User: I want to learn what makes a small binder better against one target, the DUF5678 domain-containing protein from an unclassified member of Candidatus Altiarchaeales. The sequence I have may be only one domain of it.
Target: MTEEFLYFKRHLSELEKRYGGEVIAISDKKVIAHGKDMNKVYEDARTIVGNKHIFVTEIPKEKELLIL
Starting binder, 94 residues: DDEDDDKDIKVIIEPDPIKKGANLIIAGPGYPIIIGRKDKKVTLEIYVKDKELSPDQIARLKALGKEIVRIYKKTKSPVAILDLLMELLAIIEE

The two are predicted to dock like this:
């Protein structure tokens, strides 16, 4: 489980840009599922990785209006 | 001791459940940890499958869970509680 947390922490800016406003599931040092519904994302992730650790979290939409 | 009101913290030993309304789900092979937010109340639920926890482990999980909920209520950030979540998992794995 520690690797999933470290992945999330290290890649937070990229994840906010790519998946803002969605839910993601992290396992095996990567995003393995994403979508709008947390329960569906968890079910999809469990189906893909079976008995591995999964971290599922909402990703808030990033504010980028003045960063350009 | 064990009679404290744990309205916000639950340690539940049962199969891996699916929770609606959660803001994050942390799931290992036998222990989903679910942090939910409903009506501005933050709760922490720890599900442990096929593992027997000692009374000491349960007490430490409840104490750490209270701190996790306190910080998450204040910050609304899974990043702010990641180190504490790692400690929580370490207690379960003892």
């Amino acid at each position: 489980m520690t690797e999933e947390f470290l992945y999330f922490k290290r890649h937070l800016s990229e994840l906010e840009k790519r998946y803002g406003g969605e839910v993601i599931a992290i396992s095996d040092k990567k995003v393995i599922a994403h979508g709008k519904d947390m329960n569906k994302v968890y079910e999809d992730a469990r189906t893909i990785v079976g008995n591995k650790h999964i971290f599922v979290t909402e990703i808030p939409k990033e504010k980028e209006l003045l960063i350009l | 001791d064990d009679e404290d009101d744990d309205k916000d913290i639950k340690v539940i030993i049962e199969p891996d459940p699916i929770k609606k309304g959660a803001n994050l789900i942390i799931a290992g092979p036998g222990y989903p940890i679910i942090i939910g937010r409903k009506d501005k109340k933050v709760t922490l639920e720890i599900y442990v499958k096929d593992k027997e926890l000692s009374p000491d482990q349960i007490a430490r999980l409840k104490a750490l869970g209270k701190e996790i909920v306190r910080i998450y209520k204040k910050t609304k950030s899974p990043v702010a509680i990641l180190d504490l979540l790692m400690e929580l998992l370490a207690i379960i794995e003892e």
How does the starting design sit?

Expert: It uses two surfaces. The binder's second strand, residues 23 to 27, runs along the target strand that holds Ile54 to Glu58. Binder Asn23, Ile25 and Ala27 pair with it backbone to backbone, while binder Leu24 and Ile26 reach the target's Phe55. The binder's second helix lays Leu82, Leu85, Met86 and Leu89 over the target's Phe5, and Pro78 and Val79 on its Phe8. In the loop before the strand, binder Ile18 meets the target's Tyr42. All of this, structures and outcomes alike, is computed: no experiment has tested any of it, so read each effect as a model's prediction.

User: Let's start with four changes together: Asp16 to Glu, Tyr31 to Lys, Leu82 to Val and Leu85 to Val. Is that an upgrade?

Expert: No, a predicted downgrade, so the starting design remains the parent. In the parent, helix residues Leu82 and Leu85 both cover the target's Phe5, and Leu82 also lies along its Lys9. Asp16 and Tyr31 make only light contact, with the target's Tyr42 and His53. With the changes, the model no longer settles on a confident placement, so there are no new contacts to compare. One plausible reason is size: Val is shorter than Leu and would cover less of Phe5. The round can't separate that from the other two changes.

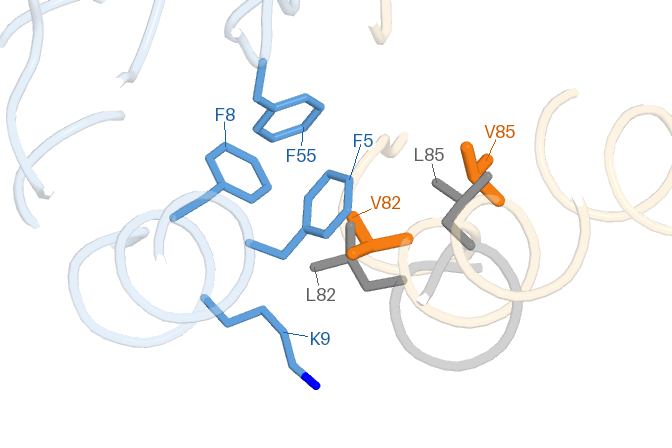
Leu82 to Val and Leu85 to Val on the binder, old side chains gray and new ones orange, with the target's Phe5, Phe8, Lys9 and Phe55 in blue. In every panel, a dashed line is a polar contact in that particular model; the text counts only contacts that most of the models share.

User: Would Glu14 to Ala, Gly21 to Asn, Leu24 to Ile and Ile25 to Arg tighten or loosen the grip on the target?

Expert: Tighten it, by prediction, and this four-change design becomes the parent. In the loop, Asn21 gains a hydrogen bond to the target's Asn39, where Gly21 had no steady contact. On the strand, Ile24 still covers the target's Phe55. Arg25 gives up the target's Met38 but keeps Tyr42, Val56 and the backbone pairing. Residue 14 touches nothing before or after. A few contacts elsewhere come and go. Perhaps the polar Asn side chain helps beside a polar Asn, but the four changes arrived together and none can claim the gain.

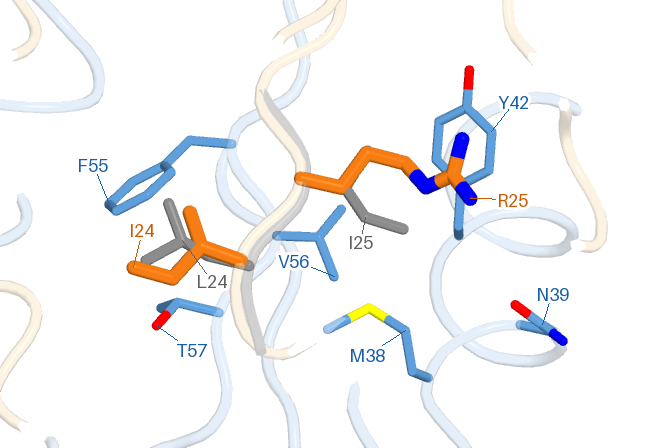
Ile25 to Arg and Leu24 to Ile on the binder, with the target's Met38, Asn39, Tyr42, Phe55, Val56 and Thr57.

User: What happens to binding of the target when that parent carries Ile26 to Trp, Lys76 to Met, Pro78 to His and Leu82 to Phe?

Expert: Binding probably deteriorates, and the parent stays. Ile26, on the strand, sits among the target's Met1, Phe5 and Phe55. Leu82, on the helix, now touches Phe5, Phe8, Lys9 and Phe55, and Pro78 covers Phe8 and Pro60. Lys76 only grazes Pro60. The changed binder has no trustworthy placement. Trp and Phe are bulkier than the residues they replace, so crowding is a fair guess, though the blame can't be divided.

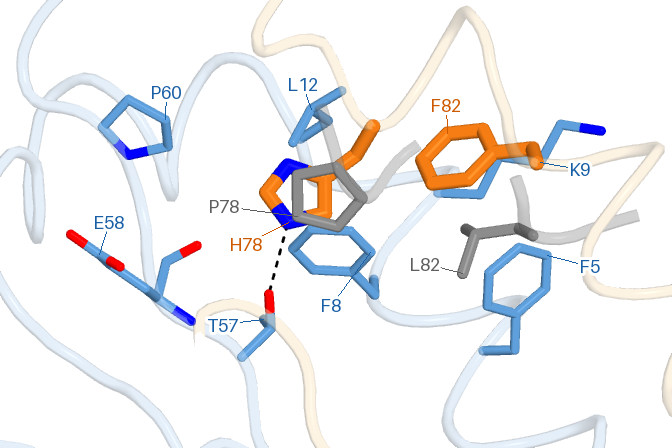
Pro78 to His and Leu82 to Phe on the binder, with the target's Phe5, Phe8, Lys9, Leu12, Thr57, Glu58 and Pro60.

User: Is Arg37 to Asn with Leu82 to Arg an upgrade?

Expert: No, a downgrade in the model's view; the parent is unchanged. Arg37, on the third strand, has just a light touch on the target's Glu58. Leu82 is the busier residue, resting against Phe5, Phe8, Lys9 and Phe55. The model loses confidence in the pose once both change. Arg82 would put a positive charge among aromatic rings and close to the target's own positive Lys9, which may be part of the trouble.

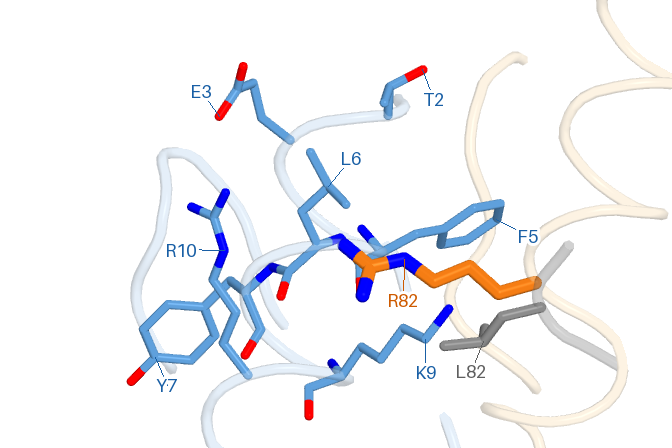
Leu82 to Arg, with the variant laid onto the earlier design's pose, near the target's Thr2, Glu3, Phe5, Leu6, Tyr7, Lys9 and Arg10.

User: Would Lys19 to Ile, Ala22 to Lys, Pro78 to Glu and Leu85 to Val tighten or loosen the grip?

Expert: Loosen it, and by a large predicted margin, so the parent holds. Lys19 forms a salt bridge with the target's Glu43, and Ala22 nestles on Met38, both from the loop before the strand. On the helix, Pro78 covers Phe8 and Pro60, and Leu85 covers Phe5. No confident pose survives the four changes. Uncharged Ile cannot make Lys19's salt bridge, which is one likely cost among several.

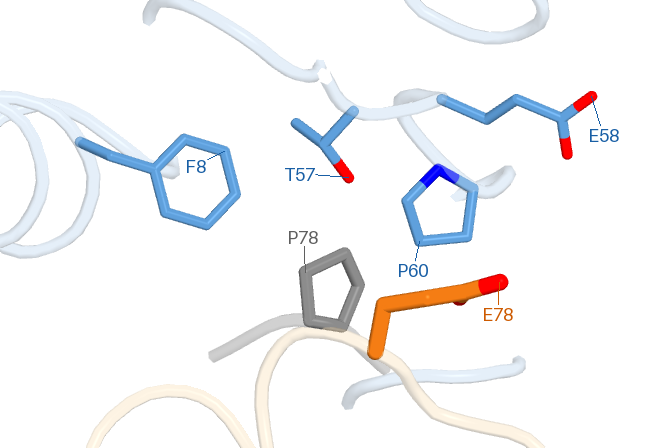
Pro78 to Glu on the binder, with the target's Phe8, Thr57, Glu58 and Pro60.

User: What happens to binding when the binder carries Asn23 to Gln and Leu82 to Arg?

Expert: Binding probably deteriorates; the parent stays. Asn23 begins the pairing strand and holds the target's Glu58 through its backbone, a further hydrogen bond and close packing. Leu82 has the same greasy surroundings as before. Again the model can't place the binder confidently. Arg82 has now appeared in two losing rounds with different partners, which fits the idea that a charge is unwelcome there, without proving it.

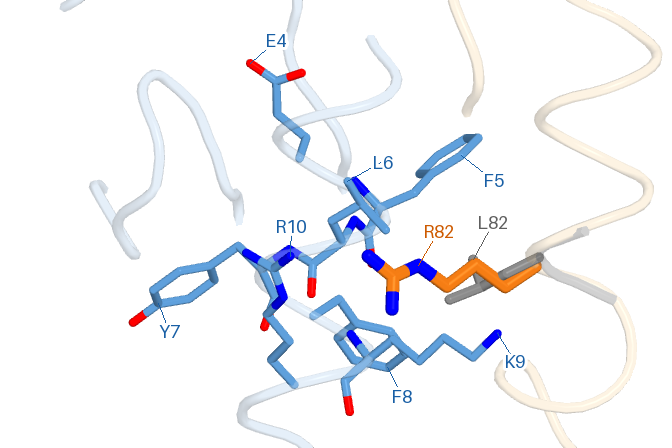
Leu82 to Arg, with the variant laid onto the earlier design's pose, near the target's Glu4, Phe5, Leu6, Tyr7, Phe8, Lys9 and Arg10.

User: Is Pro32 to Ile with Val69 to Ala an upgrade?

Expert: Yes, a large one by prediction, and this pair joins the parent. Pro32, on the third strand, had no steady contact; Ile32 lightly brushes the target's Tyr42 and Arg46. Residue 69, on the first helix, stays clear of the target throughout. Elsewhere, binder Met86 gains Met1 and Thr2, while Pro29 loses His53, Pro78 loses Pro60 and Leu89 loses Phe5. Those small trades don't explain so large a gain.

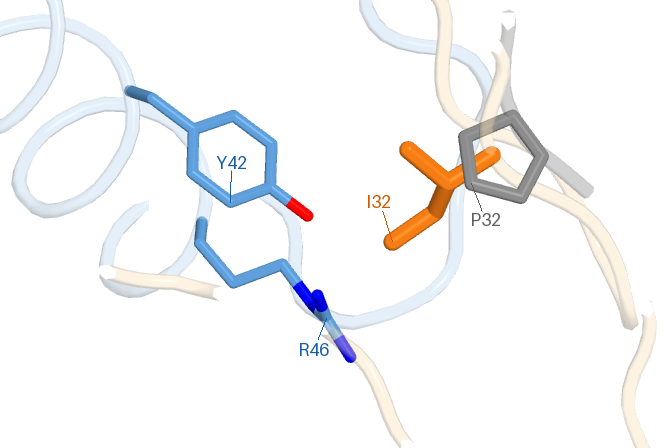
Pro32 to Ile on the binder, with the target's Tyr42 and Arg46.

User: On the new parent, would Asp16 to Tyr, Ile24 to Leu, Arg25 to Phe and Tyr47 to Trp tighten or loosen the grip?

Expert: Loosen it, with a large predicted loss, so the parent stands. In this parent, the loop residue Asp16 hydrogen-bonds to and packs against the target's Tyr42, and forms a salt bridge with Arg46. Tyr16 has no steady contact. The strand doesn't look starved: Leu24 keeps Phe55 and adds Thr57, while Phe25 keeps its backbone pairing and touches Met38, Tyr42 and Val56. Residue 47 is away from the target either way. Lys20's backbone bond to Asn39 also disappears. Losing Asp16's negative charge opposite Arg46 is a likely part of the cost.

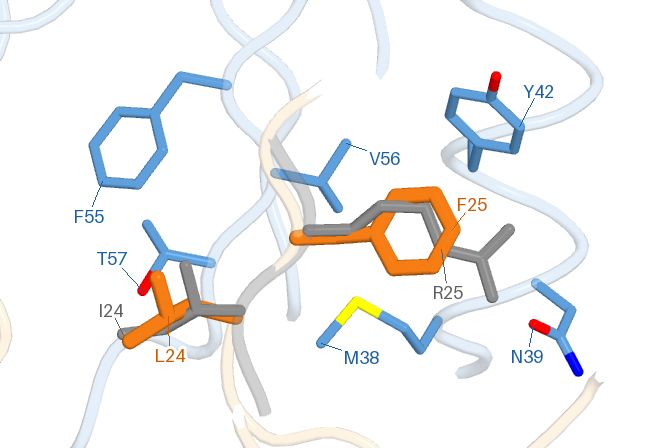
Arg25 to Phe and Ile24 to Leu on the binder, with the target's Met38, Asn39, Tyr42, Phe55, Val56 and Thr57.

User: What happens to binding with Asp16 to Met, Lys20 to Gln, Asn23 to Arg and Pro78 to Ile?

Expert: Binding probably deteriorates, and the parent is kept. Met16 loses every steady contact Asp16 had, and Gln20 loses the backbone bond to the target's Asn39. Arg23 swaps Asn's extra hydrogen bond for a salt bridge with Glu58, keeping the backbone pairing. Ile78 still covers Phe8. The new salt bridge evidently doesn't make up for the rest; as Met has no charge to offer Arg46, position 16 is again a reasonable suspect.

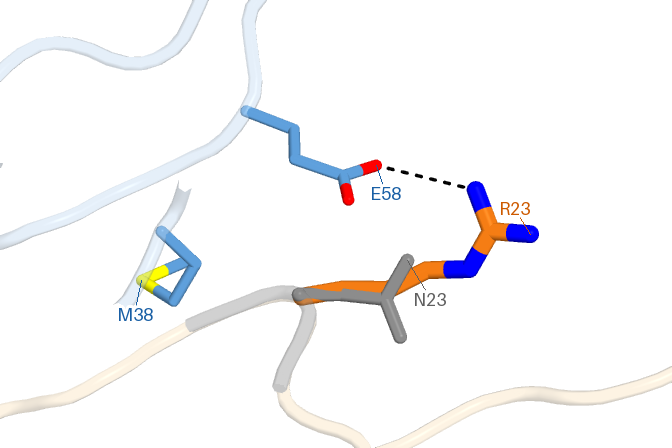
Asn23 to Arg on the binder, with the target's Met38 and Glu58.

User: Is the set Ile18 to Glu, Arg25 to Thr, Gly28 to Ser and Tyr31 to Glu an upgrade?

Expert: No, a predicted downgrade; nothing is carried forward. Some contacts do improve: Thr25 touches the target's Val56 as well as Tyr42, Ser28 gains a hydrogen bond to His53, and Pro29 packs on Asn51 and His53. But Glu18 gives up Ile18's light touch on Asn39 and Tyr42, and Glu31 loses Tyr31's bond to His53. Asp16, though unchanged, loses its hydrogen bond to Tyr42 and its salt bridge with Arg46. Those lost polar links may outweigh the gains.

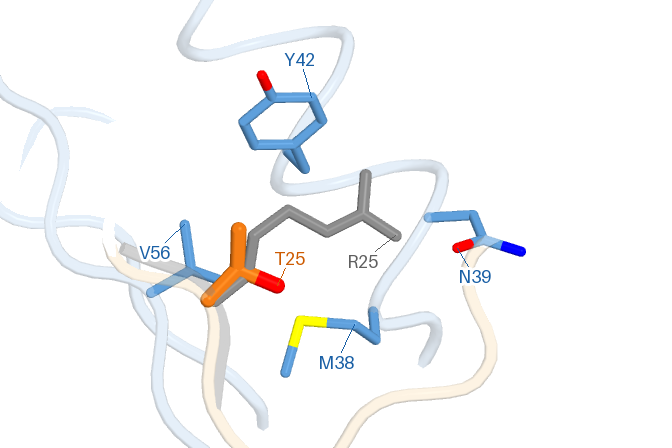
Arg25 to Thr on the binder, with the target's Met38, Asn39, Tyr42 and Val56.

User: Would Ile9 to Val and Val79 to Ala tighten or loosen the grip?

Expert: Neither, likely, so the parent remains. Residue 9, on the first strand, never meets the target. Val79, on the second helix, rests on the target's Leu12; Ala79 only skims Phe8 and Leu12. Pro29 gains His53, while Asp16 drops its hydrogen bond to Tyr42 and Met86 drops Met1. Ala is smaller than Val, but the contact at stake was modest, which may be why little changes.

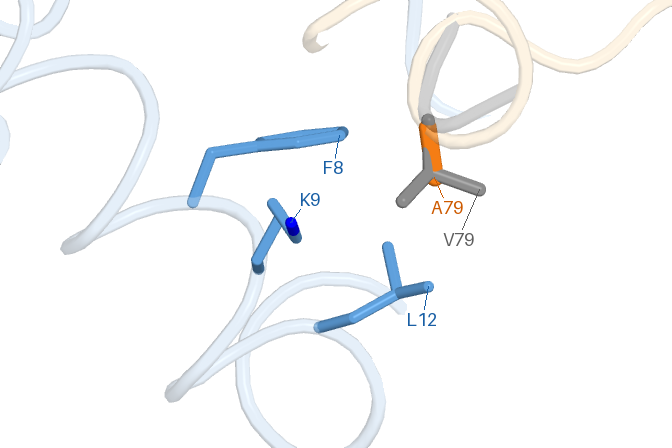
Val79 to Ala on the binder, with the target's Phe8, Lys9 and Leu12.

User: What happens to binding when the binder carries Ile18 to Glu and Leu82 to Tyr?

Expert: Binding probably deteriorates, and badly; the parent holds. Tyr82 keeps the target's Phe5 but loses Lys9 and Phe55, both of which Leu82 touches. Glu18 has no steady contact. Asp16 again loses its bonds to Tyr42 and Arg46, as it did in the earlier round with Glu18, and Val79 comes off Leu12. Tyr's larger, partly polar ring may simply suit Leu82's place poorly, but Glu18 shares the suspicion.

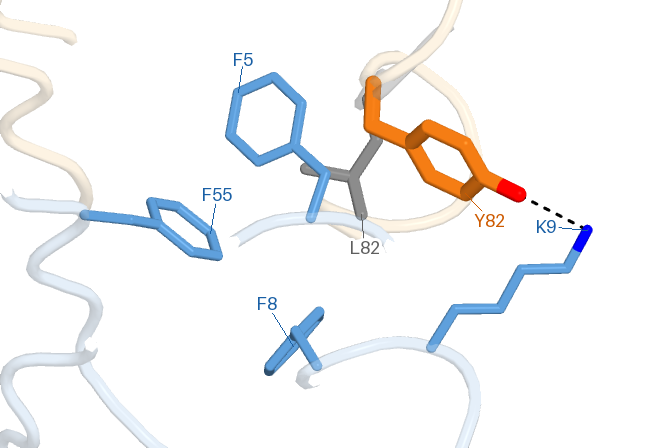
Leu82 to Tyr on the binder, with the target's Phe5, Phe8, Lys9 and Phe55.

User: Is Lys19 to Phe, Ala27 to Leu, Pro78 to Thr and Leu89 to Val an upgrade?

Expert: No, more of a sidegrade by prediction, and the parent is retained. Phe19 grazes the target's Asn39 just as Lys19 did. Leu27 keeps the backbone pairing with Ile54 but trades Tyr42 for Arg46 and Ile54's side. Thr78 holds Phe8 and adds Phe55 and a hydrogen bond to Thr57. Val89 keeps Met1 and adds Phe5. Against that, Lys20 loses its backbone bond to Asn39, Ile24 loses Phe55 and Tyr31 loses His53. Gains and losses may roughly cancel.

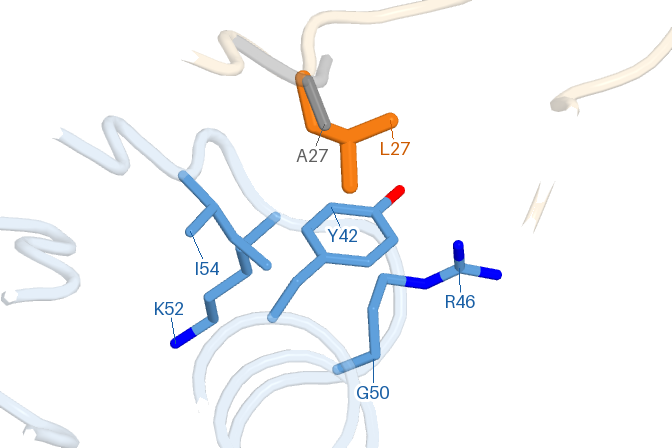
Ala27 to Leu on the binder, with the target's Tyr42, Arg46, Gly50, Lys52 and Ile54.

User: Would Asp4 to Val and Leu84 to Lys tighten or loosen the grip?

Expert: Tighten it, the model predicts, and both changes enter the parent. Neither residue touches the target before or after: position 4 is in a loop near the start of the chain, and position 84 is on the second helix between contact residues. No interface contact shifts noticeably either, so the contacts offer no explanation.

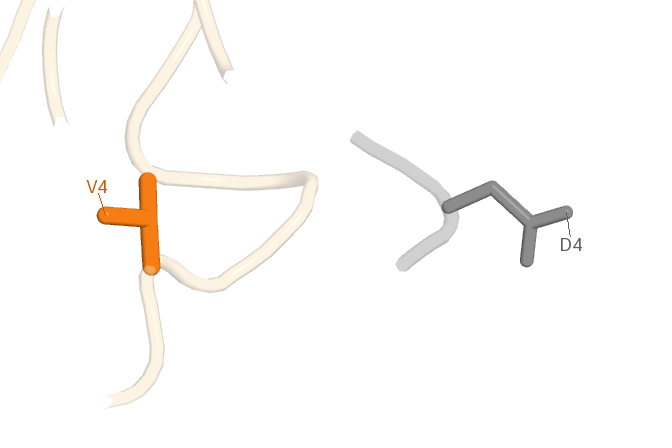
Asp4 to Val, with the old binder laid onto the new pose; no target residue is close enough to be drawn.

User: What happens to binding if Ile9 to Val and Val79 to Ala are tried again, on this parent?

Expert: Binding probably stays level, as it did on the earlier parent, and the pair is not adopted. Val9 is still far from the target. Ala79 again exchanges packing on the target's Leu12 for a faint touch on Phe8 and Leu12, with no other contact changing. Val's extra bulk seems to matter little here.

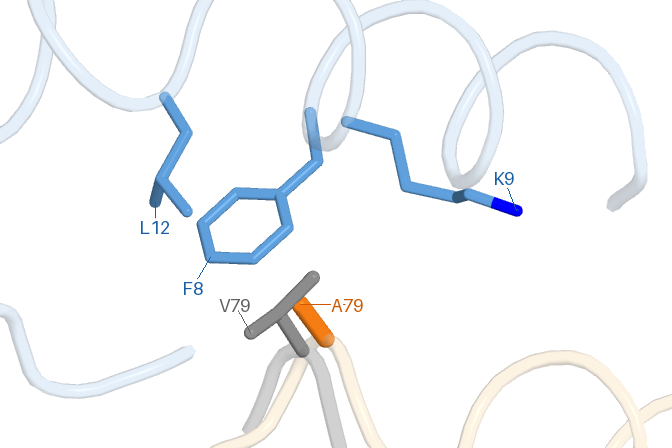
Val79 to Ala on the updated binder, with the target's Phe8, Lys9 and Leu12.

User: Is Val79 to Ala with Glu94 to Gln an upgrade?

Expert: No, another sidegrade by prediction; the parent stays. Ala79 makes the same faint contacts, and residue 94, at the chain's end, touches nothing either way. Leu89 gains the target's Phe5, while Tyr31 loses His53 and Met86 loses Met1. These small exchanges may offset one another.

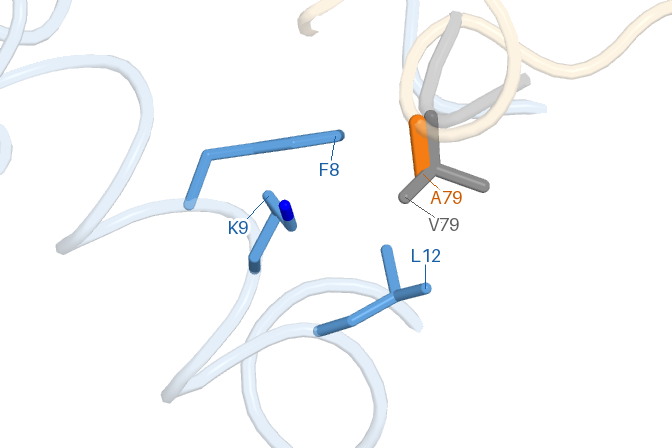
Val79 to Ala, from the round that also changes Glu94, with the target's Phe8, Lys9 and Leu12.

User: So which design finishes on top?

Expert: The parent that took in Asp4 to Val and Leu84 to Lys. It also carries Glu14 to Ala, Gly21 to Asn, Leu24 to Ile, Ile25 to Arg, Pro32 to Ile and Val69 to Ala. It is predicted to be far better than the start, with a confident modelled interface.
Final binder: DDEVDDKDIKVIIAPDPIKKNANIRIAGPGYIIIIGRKDKKVTLEIYVKDKELSPDQIARLKALGKEIARIYKKTKSPVAILDKLMELLAIIEE

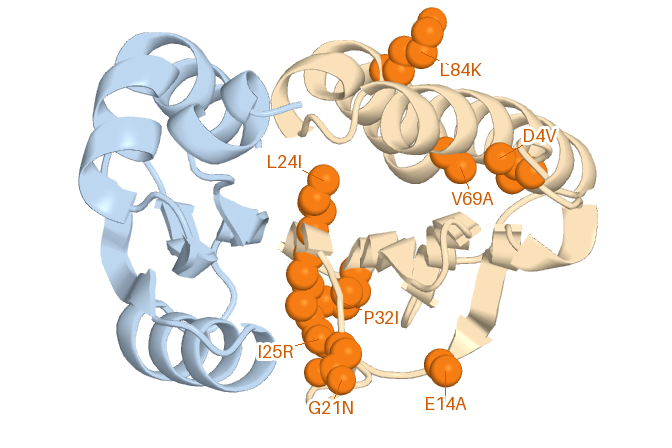
The whole final complex, target pale blue and binder pale orange, with the side chains that differ from the start as orange spheres.

User: What does this target want from a binder?

Expert: The predictions favor three things.

First, a strand that pairs with the target's Ile54 to Glu58. Binder residues 23, 25 and 27 do this through their backbones, and the pairing survives several side-chain swaps, so it isn't sufficient alone. Keep Asn at 23, since Gln and Arg both came in losing sets. Ile at 24 and 26 suits Phe55. Arg at 25 came in with a winning set, while Phe and Thr came in losing ones.

Second, a greasy helix face over the target's Met1, Phe5 and Phe8. Leu at 82 is the most consistent lesson: Val, Phe, Arg and Tyr all appeared in losing sets, though never alone. Leu at 85 is also the safer choice, as Val lost twice in company. Positions 79 and 89 look more forgiving: Ala at 79 and Val at 89 came out level. At 78, Pro is safe and Thr came out level in a set, whereas His, Glu and Ile fell in losing ones.

Third, a negative charge at 16 to meet the target's Arg46 and Tyr42. Asp does this in the final model; Glu, Tyr and Met all came in losing sets. Avoid Glu at 18, which twice coincided with Asp16 losing those bonds.

Finally, look beyond the contacts. The sets with Ile32 and Ala69, and with Val4 and Lys84, were both predicted to help, yet contacts with the target account for little of it. Most changes came in groups, so treat these as leanings to test one at a time.